The target is 3-isopropylmalate dehydratase from Betaproteobacteria: MSIIHGQAFQLGDDVNTDIHCSSKYAPGKDSQFISTIAFEKLSSGFSGRLKLAQGGIIIAGEHFGINSSREQAIAILHLMQVRCILAPSFGRQFFRNAINNGLAILECDTSQILDGAELTIDLQTGIVQTNHHQTIQASLLPKEVLKIISMGGLIPFLNQHPDWNFAA

The starting nanobody, numbered sequentially along its chain: QVQLQESGGGLVQAGGSLRLSCAGSGRISLVTTYAWFRQAPGKEREFVSSIRAPNGGTVYRDSVKGRFTIARDNAANAVYLQMNSLKPEDTAVYYCAATLGFFVFTYWGQGTQVTVSS

Predicted complex (target, then binder):
Amino acid sequence: MSIIHGQAFQLGDDVNTDIHCSSKYAPGKDSQFISTIAFEKLSSGFSGRLKLAQGGIIIAGEHFGINSSREQAIAILHLMQVRCILAPSFGRQFFRNAINNGLAILECDTSQILDGAELTIDLQTGIVQTNHHQTIQASLLPKEVLKIISMGGLIPFLNQHPDWNFAA
Amino acid sequence: QVQLQESGGGLVQAGGSLRLSCAGSGRISLVTTYAWFRQAPGKEREFVSSIRAPNGGTVYRDSVKGRFTIARDNAANAVYLQMNSLKPEDTAVYYCAATLGFFVFTYWGQGTQVTVSS
């Protein structure tokens, strides 16, 4: 059983993390600084609300991570304590970067999830449950991908499994 | 590779207190977060509290804030849940859980029953 729990923090469609969650957003600033102001142009007070909640789950619309390739965005999301991202679709390279850096992401219909909802996500079944009595089925991740995420990313996984053995 | 064993459950009157313990063994140096979850009959397993291993940061479900306290004893490799002012709605099997990654709980104990009578 692989469970993630947290409050929902909404963003909209077409979130470009290179623009809103990397050094492009605040040139000359480090990831720690950027984590305090990420996504502010999309949702005023977003990073502050997430910090007050001690982390949470991003709920987004179509194409989260569109045209986005910077792994720094994942590092900043971890500094913000983002535990998982739910969206109907993701940018391909953003999706790969998230998995490789231990950030859970799932494709699902997010249109009924309210901002601030309390979510419990079972990564093995793809079941997303809300405190408003909703159950949403997300797309399943392959078991190998789930193992990489649960270990904190590709590098930590390889340190424990240098022969690429997923059965341990 | 991480084994967790809960203890300390039992029957208690409403308003009473219990302290749950979770002993960890195996590759526990890799654990980043410990948590308590609970499951009442016919209900889904729900989050109760968590503690981050490196910095001790804690999170509580709103309904237990001020009544429950999670703590870690690094020397004993143990996590505790002090439950005060217990209510009948706190009746459940309580599970200790651990993650090696960011809040993905993949290691679970067998659970300990807590029953609060009115």

All structures and binding effects here are computational predictions and would need to be confirmed by experiment.

The first variant, F105L/T106R, is expected to hurt. In the starting design, our baseline, CDR3 residue Phe105 forms a backbone hydrogen bond with target Ile3, and Thr106 rests against target Ser2. The variant has no reliable docked position, so what the new residues touch is unknown.

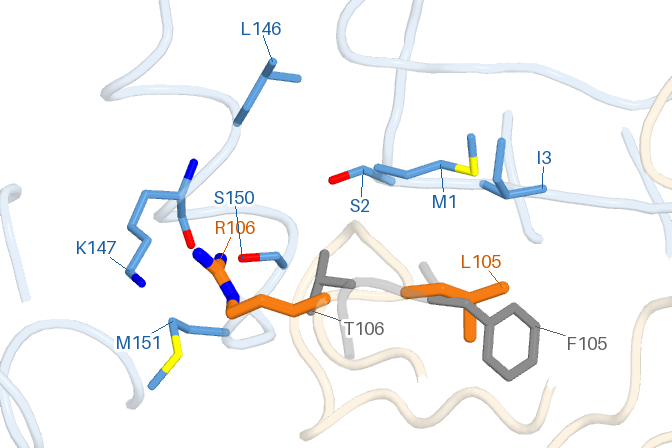
F105L/T106R overlaid on the earlier pose near target Ser2 and Ile3, with old side chains gray, new ones orange and target residues blue. In every panel, a dashed line is a polar contact in that particular model; the text counts only contacts that most of the models share.

With T58S/G101D/F103I, predicted affinity decreases. The baseline uses the backbones of Thr58 and Gly101 to hydrogen-bond with target Gln54 and Ser150, while Phe103 lies against target Arg83. The variant cannot be placed with confidence, perhaps because aspartate fits poorly where glycine approaches so closely.

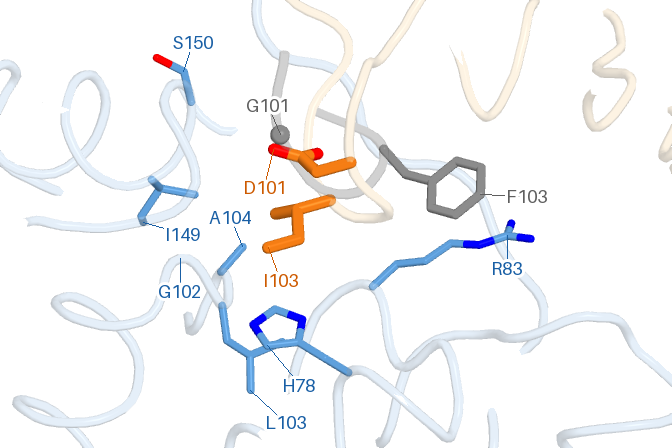
F103I and G101D, with target Arg83, Ile149 and Ser150.

R27D/L100F/F102L/F103N comes out behind in the prediction, again with an uncertain placement. It replaces CDR1's Arg27, which hydrogen-bonds to target Gln160, and the two rings that meet target His78 and Arg83. Leu100 only grazed target Ser150 and Met151.

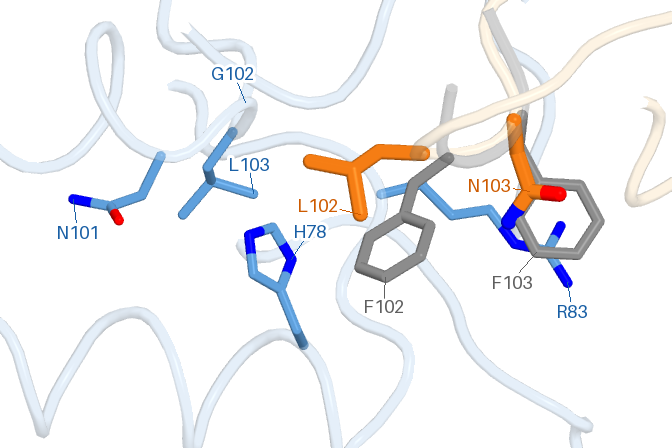
F102L and F103N, with target His78 and Arg83.

R27G/L30W/L100H/F103I is expected to be a weaker binder. Leu30 had no lasting contact to lose, but the arginine that reaches target Gln160 and the ring on target Arg83 both go. No convincing complex emerges to show which change matters.

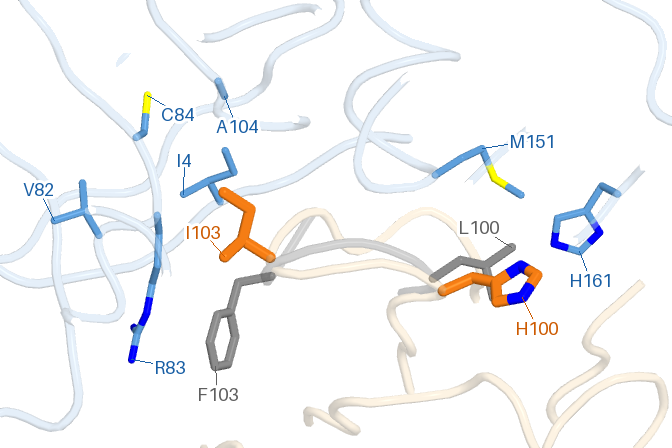
F103I and L100H, with target Arg83 and Met151.

R27K/F102Y leaves predicted affinity about the same, and the baseline stays. Lys27 does not keep the hydrogen bond to target Gln160, while Tyr102 retains target His78 and also reaches target Gly102 and Gly152. A loss and a gain may be cancelling.

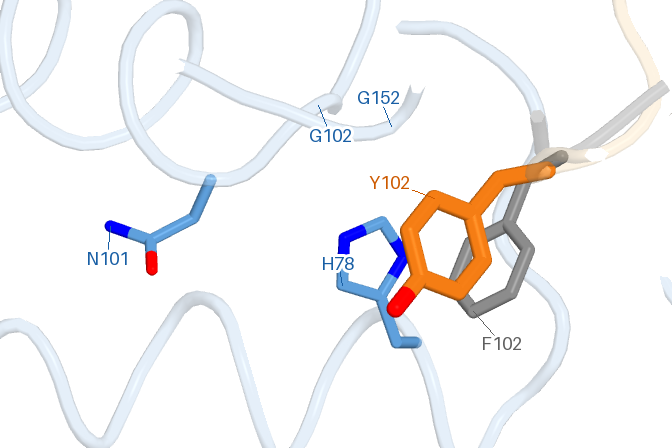
F102Y, with target His78, Gly102 and Gly152.

Under L30P/L100D/F103L, the modelled interface deteriorates and the docking becomes uncertain. The variant restricts the CDR1 backbone with proline, puts a charge where Leu100 brushed target Met151, and removes the ring from target Arg83. Any of these could contribute.

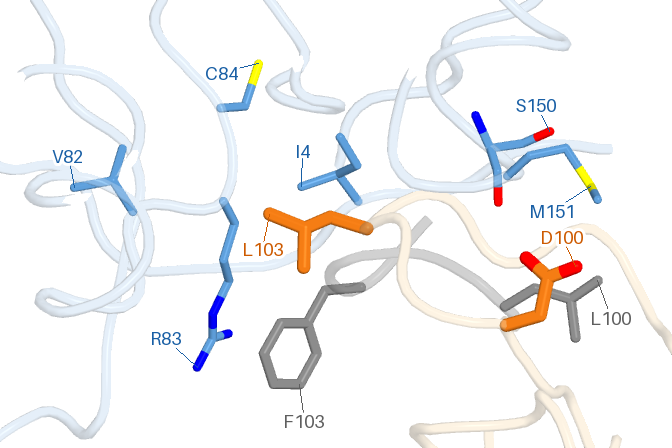
F103L and L100D overlaid on the earlier pose, near target Arg83, Ser150 and Met151.

G101D/F102Y/T106V is expected to hurt, and yields no dependable pose. Tyr102 was tolerated earlier, which points toward the changes at Gly101, beside target Ser150, or Thr106, beside target Ser2. Both variants carrying Asp101 have now lost their footing, though neither tests it alone.

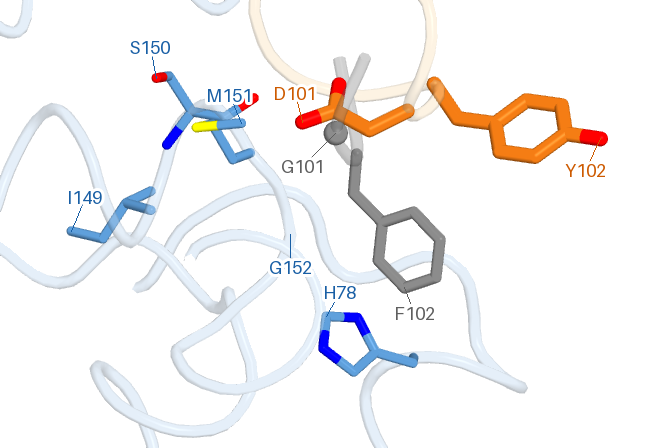
F102Y and G101D, with target His78, Ser150 and Gly152.

For F102Y/F105W, predicted affinity increases, making this the new baseline. Tyr102 again spans target His78, Gly102 and Gly152, and Trp105 preserves the backbone bond to target Ile3. Binder Leu30 now meets target Gln160, while framework residues Phe37 and Arg45 lose their packing on target Ile3 and Met1. Tyrosine's wider reach may help, but its share cannot be separated from tryptophan's.

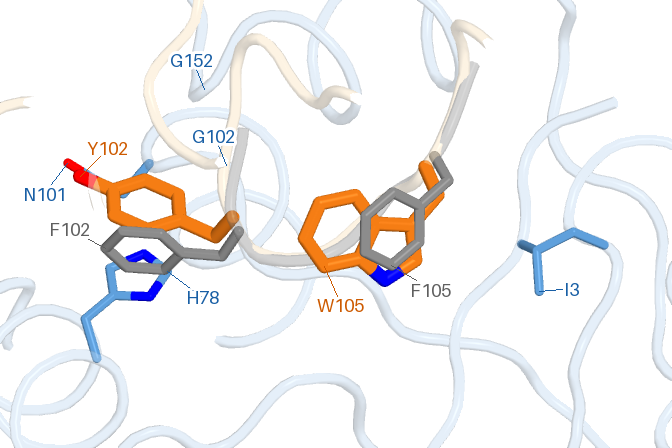
F102Y and F105W, with target Ile3, His78, Gly102 and Gly152.

I28T/T33S comes out far ahead in the prediction and is carried forward. Neither CDR1 position touches the target consistently, before or after, so contacts do not explain the gain. The smaller side chains might let the loop settle differently.

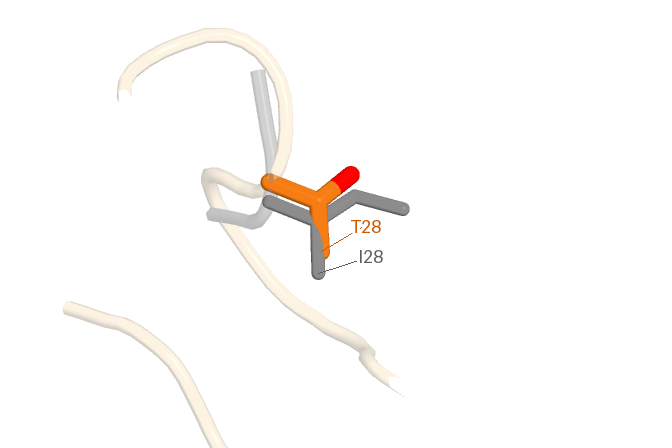
I28T, with no target residue close enough to be drawn.

R52S/L100M/Y102F/T106A is expected to be a weaker binder. Met100 and Phe102 keep their predecessors' contacts, and Ala106 skims the target as threonine did. However, Ser52 gives up a faint contact with target Gln81, and binder Arg61 loses its salt bridge to target Glu118. Those losses, or the missing tyrosine hydroxyl, could be responsible.

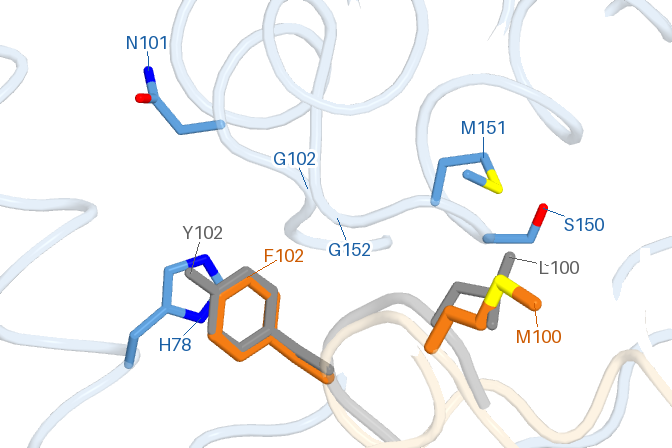
Y102F and L100M, with target His78, Gly102, Met151 and Gly152.

With G57S/T99S/T106A, the modelled interface improves, and the baseline takes all three changes. Position 57 in CDR2 stays clear of the target, Ser99 drops a marginal contact with target Ser150, and Ala106 still brushes target Met1, Ser2 and Ser150. No new interaction accounts for the result.

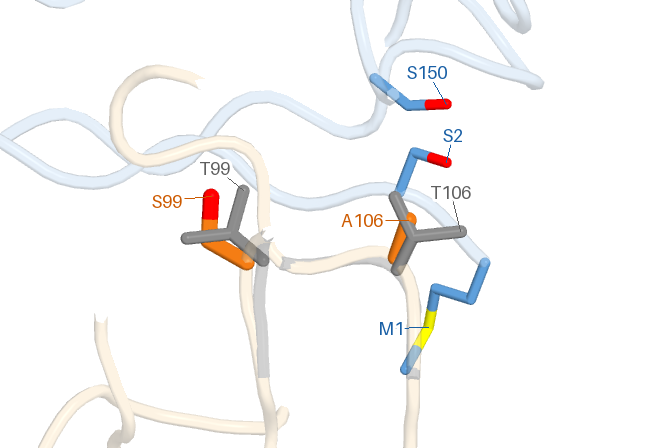
T106A and T99S, with target Met1, Ser2 and Ser150.

R52D/A53V/L100Y/F103R is expected to help and becomes the baseline. Arg103 still lies against target Arg83 and adds a hydrogen bond to target Gln81. The like charges are close, but arginine's flat end can stack much as a ring does, which may explain why it fits where variants with isoleucine, leucine or asparagine fell behind.

Tyr100 keeps the contact with target Met151, Asp52 only grazes target Gln81, and Val53 makes no steady contact. Binder Val104 gains packing on target Ile149. The variant comes out ahead despite losing the binder's Glu44 and Gly101 hydrogen bonds, to target Gln129 and Ser150, and its Arg61 salt bridge.

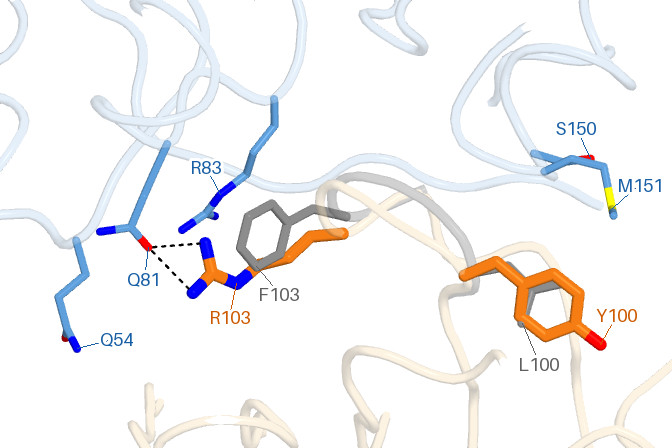
F103R and L100Y, with target Gln81, Arg83 and Met151.

Predicted affinity decreases sharply with W105V/Y107L. Trp105 both hydrogen-bonded to target Ile3 and packed against it, while Tyr107 lightly touched target Ser150 and Met151. The variant has no trustworthy placement. Valine can make the same backbone bond in principle, so one or both rings probably help support this stretch of CDR3.

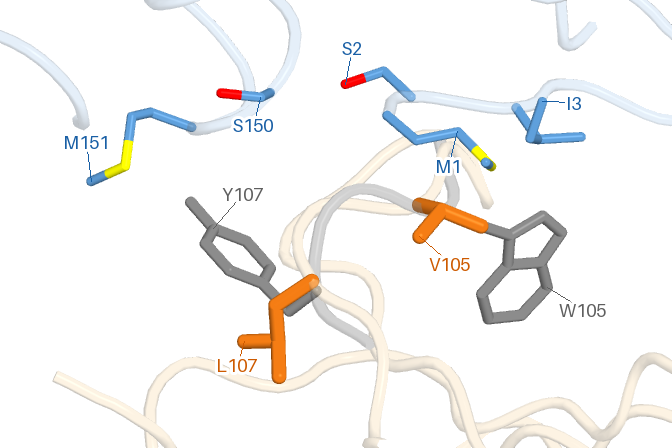
W105V/Y107L overlaid on the earlier pose, near target Ile3, Ser150 and Met151.

V59L/Y100F comes out level in the prediction and is not kept. Leu59 still meets target Gln54, though neighboring Thr58 loses its hydrogen bond to that residue. Phe100 sits on target Met151 as tyrosine did, suggesting the hydroxyl adds little.

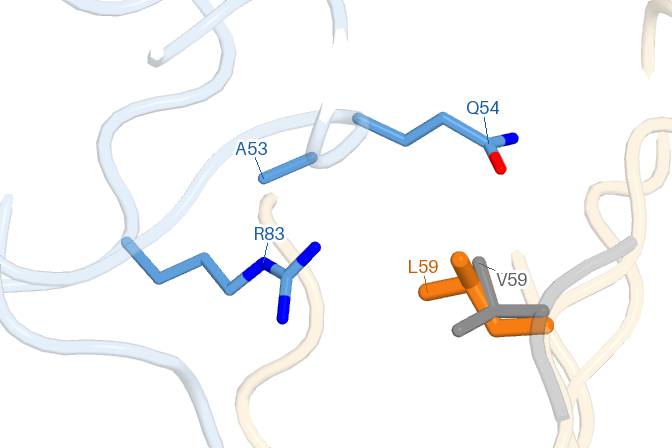
V59L, with target Ala53, Gln54 and Arg83.

R27N/L30F/V104M/Y107L is expected to be a much weaker binder. Phe30 packs against target Gln160, Met104 adds target Ser2, Leu123 and Ser150 to valine's Ile4 and Ile149, and binder Glu44 regains its hydrogen bond. But Asn27 loses the bond to target Gln160, Leu107 loses touch with the target, and Trp105 stops packing on target Ile3. Methionine may crowd its site, and Y107L is shared by both steep declines, though never isolated.

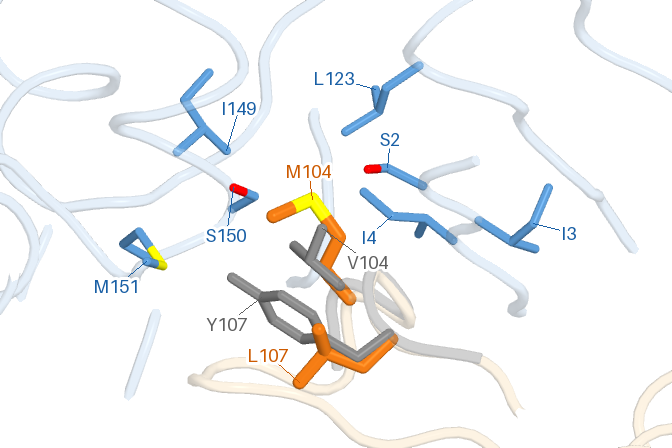
V104M and Y107L, with target Ile4, Leu123, Ile149, Ser150 and Met151.

D52M/W105Y makes little difference to predicted affinity, so the baseline stands. Met52 drops the light contact with target Gln81, and Tyr105 keeps the backbone bond to target Ile3 without tryptophan's packing. Binder Gly101 recovers its bond to target Ser150, possibly compensating, and Val104 trades target Ile149 for Leu123.

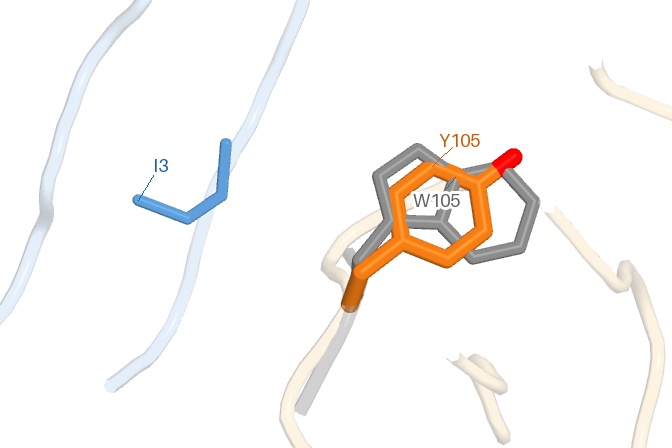
W105Y, with target Ile3.

The best design overall combines F102Y/F105W, I28T/T33S, G57S/T99S/T106A and R52D/A53V/L100Y/F103R. It has a confidently modelled interface and is predicted to bind far more strongly than the start: QVQLQESGGGLVQAGGSLRLSCAGSGRTSLVTSYAWFRQAPGKEREFVSSIDVPNGSTVYRDSVKGRFTIARDNAANAVYLQMNSLKPEDTAVYYCAASYGYRVWAYWGQGTQVTVSS

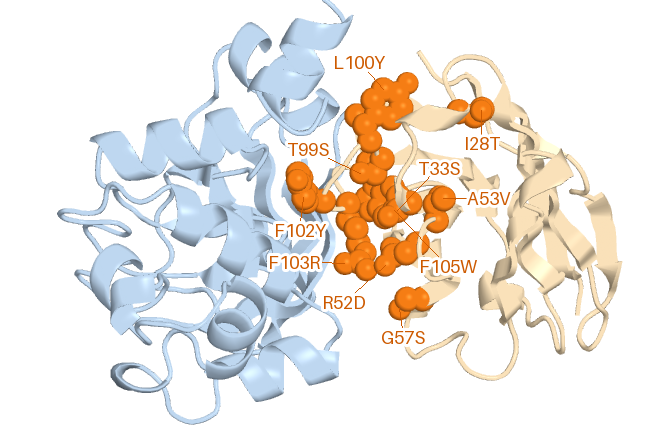
The final complex, with the target pale blue, the binder pale orange and side chains that differ from the start as orange spheres.

For this target, the predictions favor an interface centered on CDR3. They favor an aromatic residue at binder position 100 against target Met151, glycine at 101, and tyrosine at 102 across target His78, Gly102 and Gly152. Position 103 suits a side chain with a flat face for target Arg83, with arginine also reaching target Gln81. A compact valine at 104 meets target Ile4 and Ile149, and an aromatic residue at 105 accompanies the backbone bond to target Ile3.

Around that core, the best model keeps binder Arg27 on target Gln160, Thr58 and Val59 on target Gln54, and framework residues Phe37, Arg45, Phe47 and Trp108 along the target's N-terminal segment. The predictions also favor the small polar pair Thr28 and Ser33, despite its lack of direct contacts. They argue against aspartate at 101, leucine or isoleucine at 103, methionine at 104, and losing the rings at 105 or 107, although each of those warnings comes from variants with several changes at once.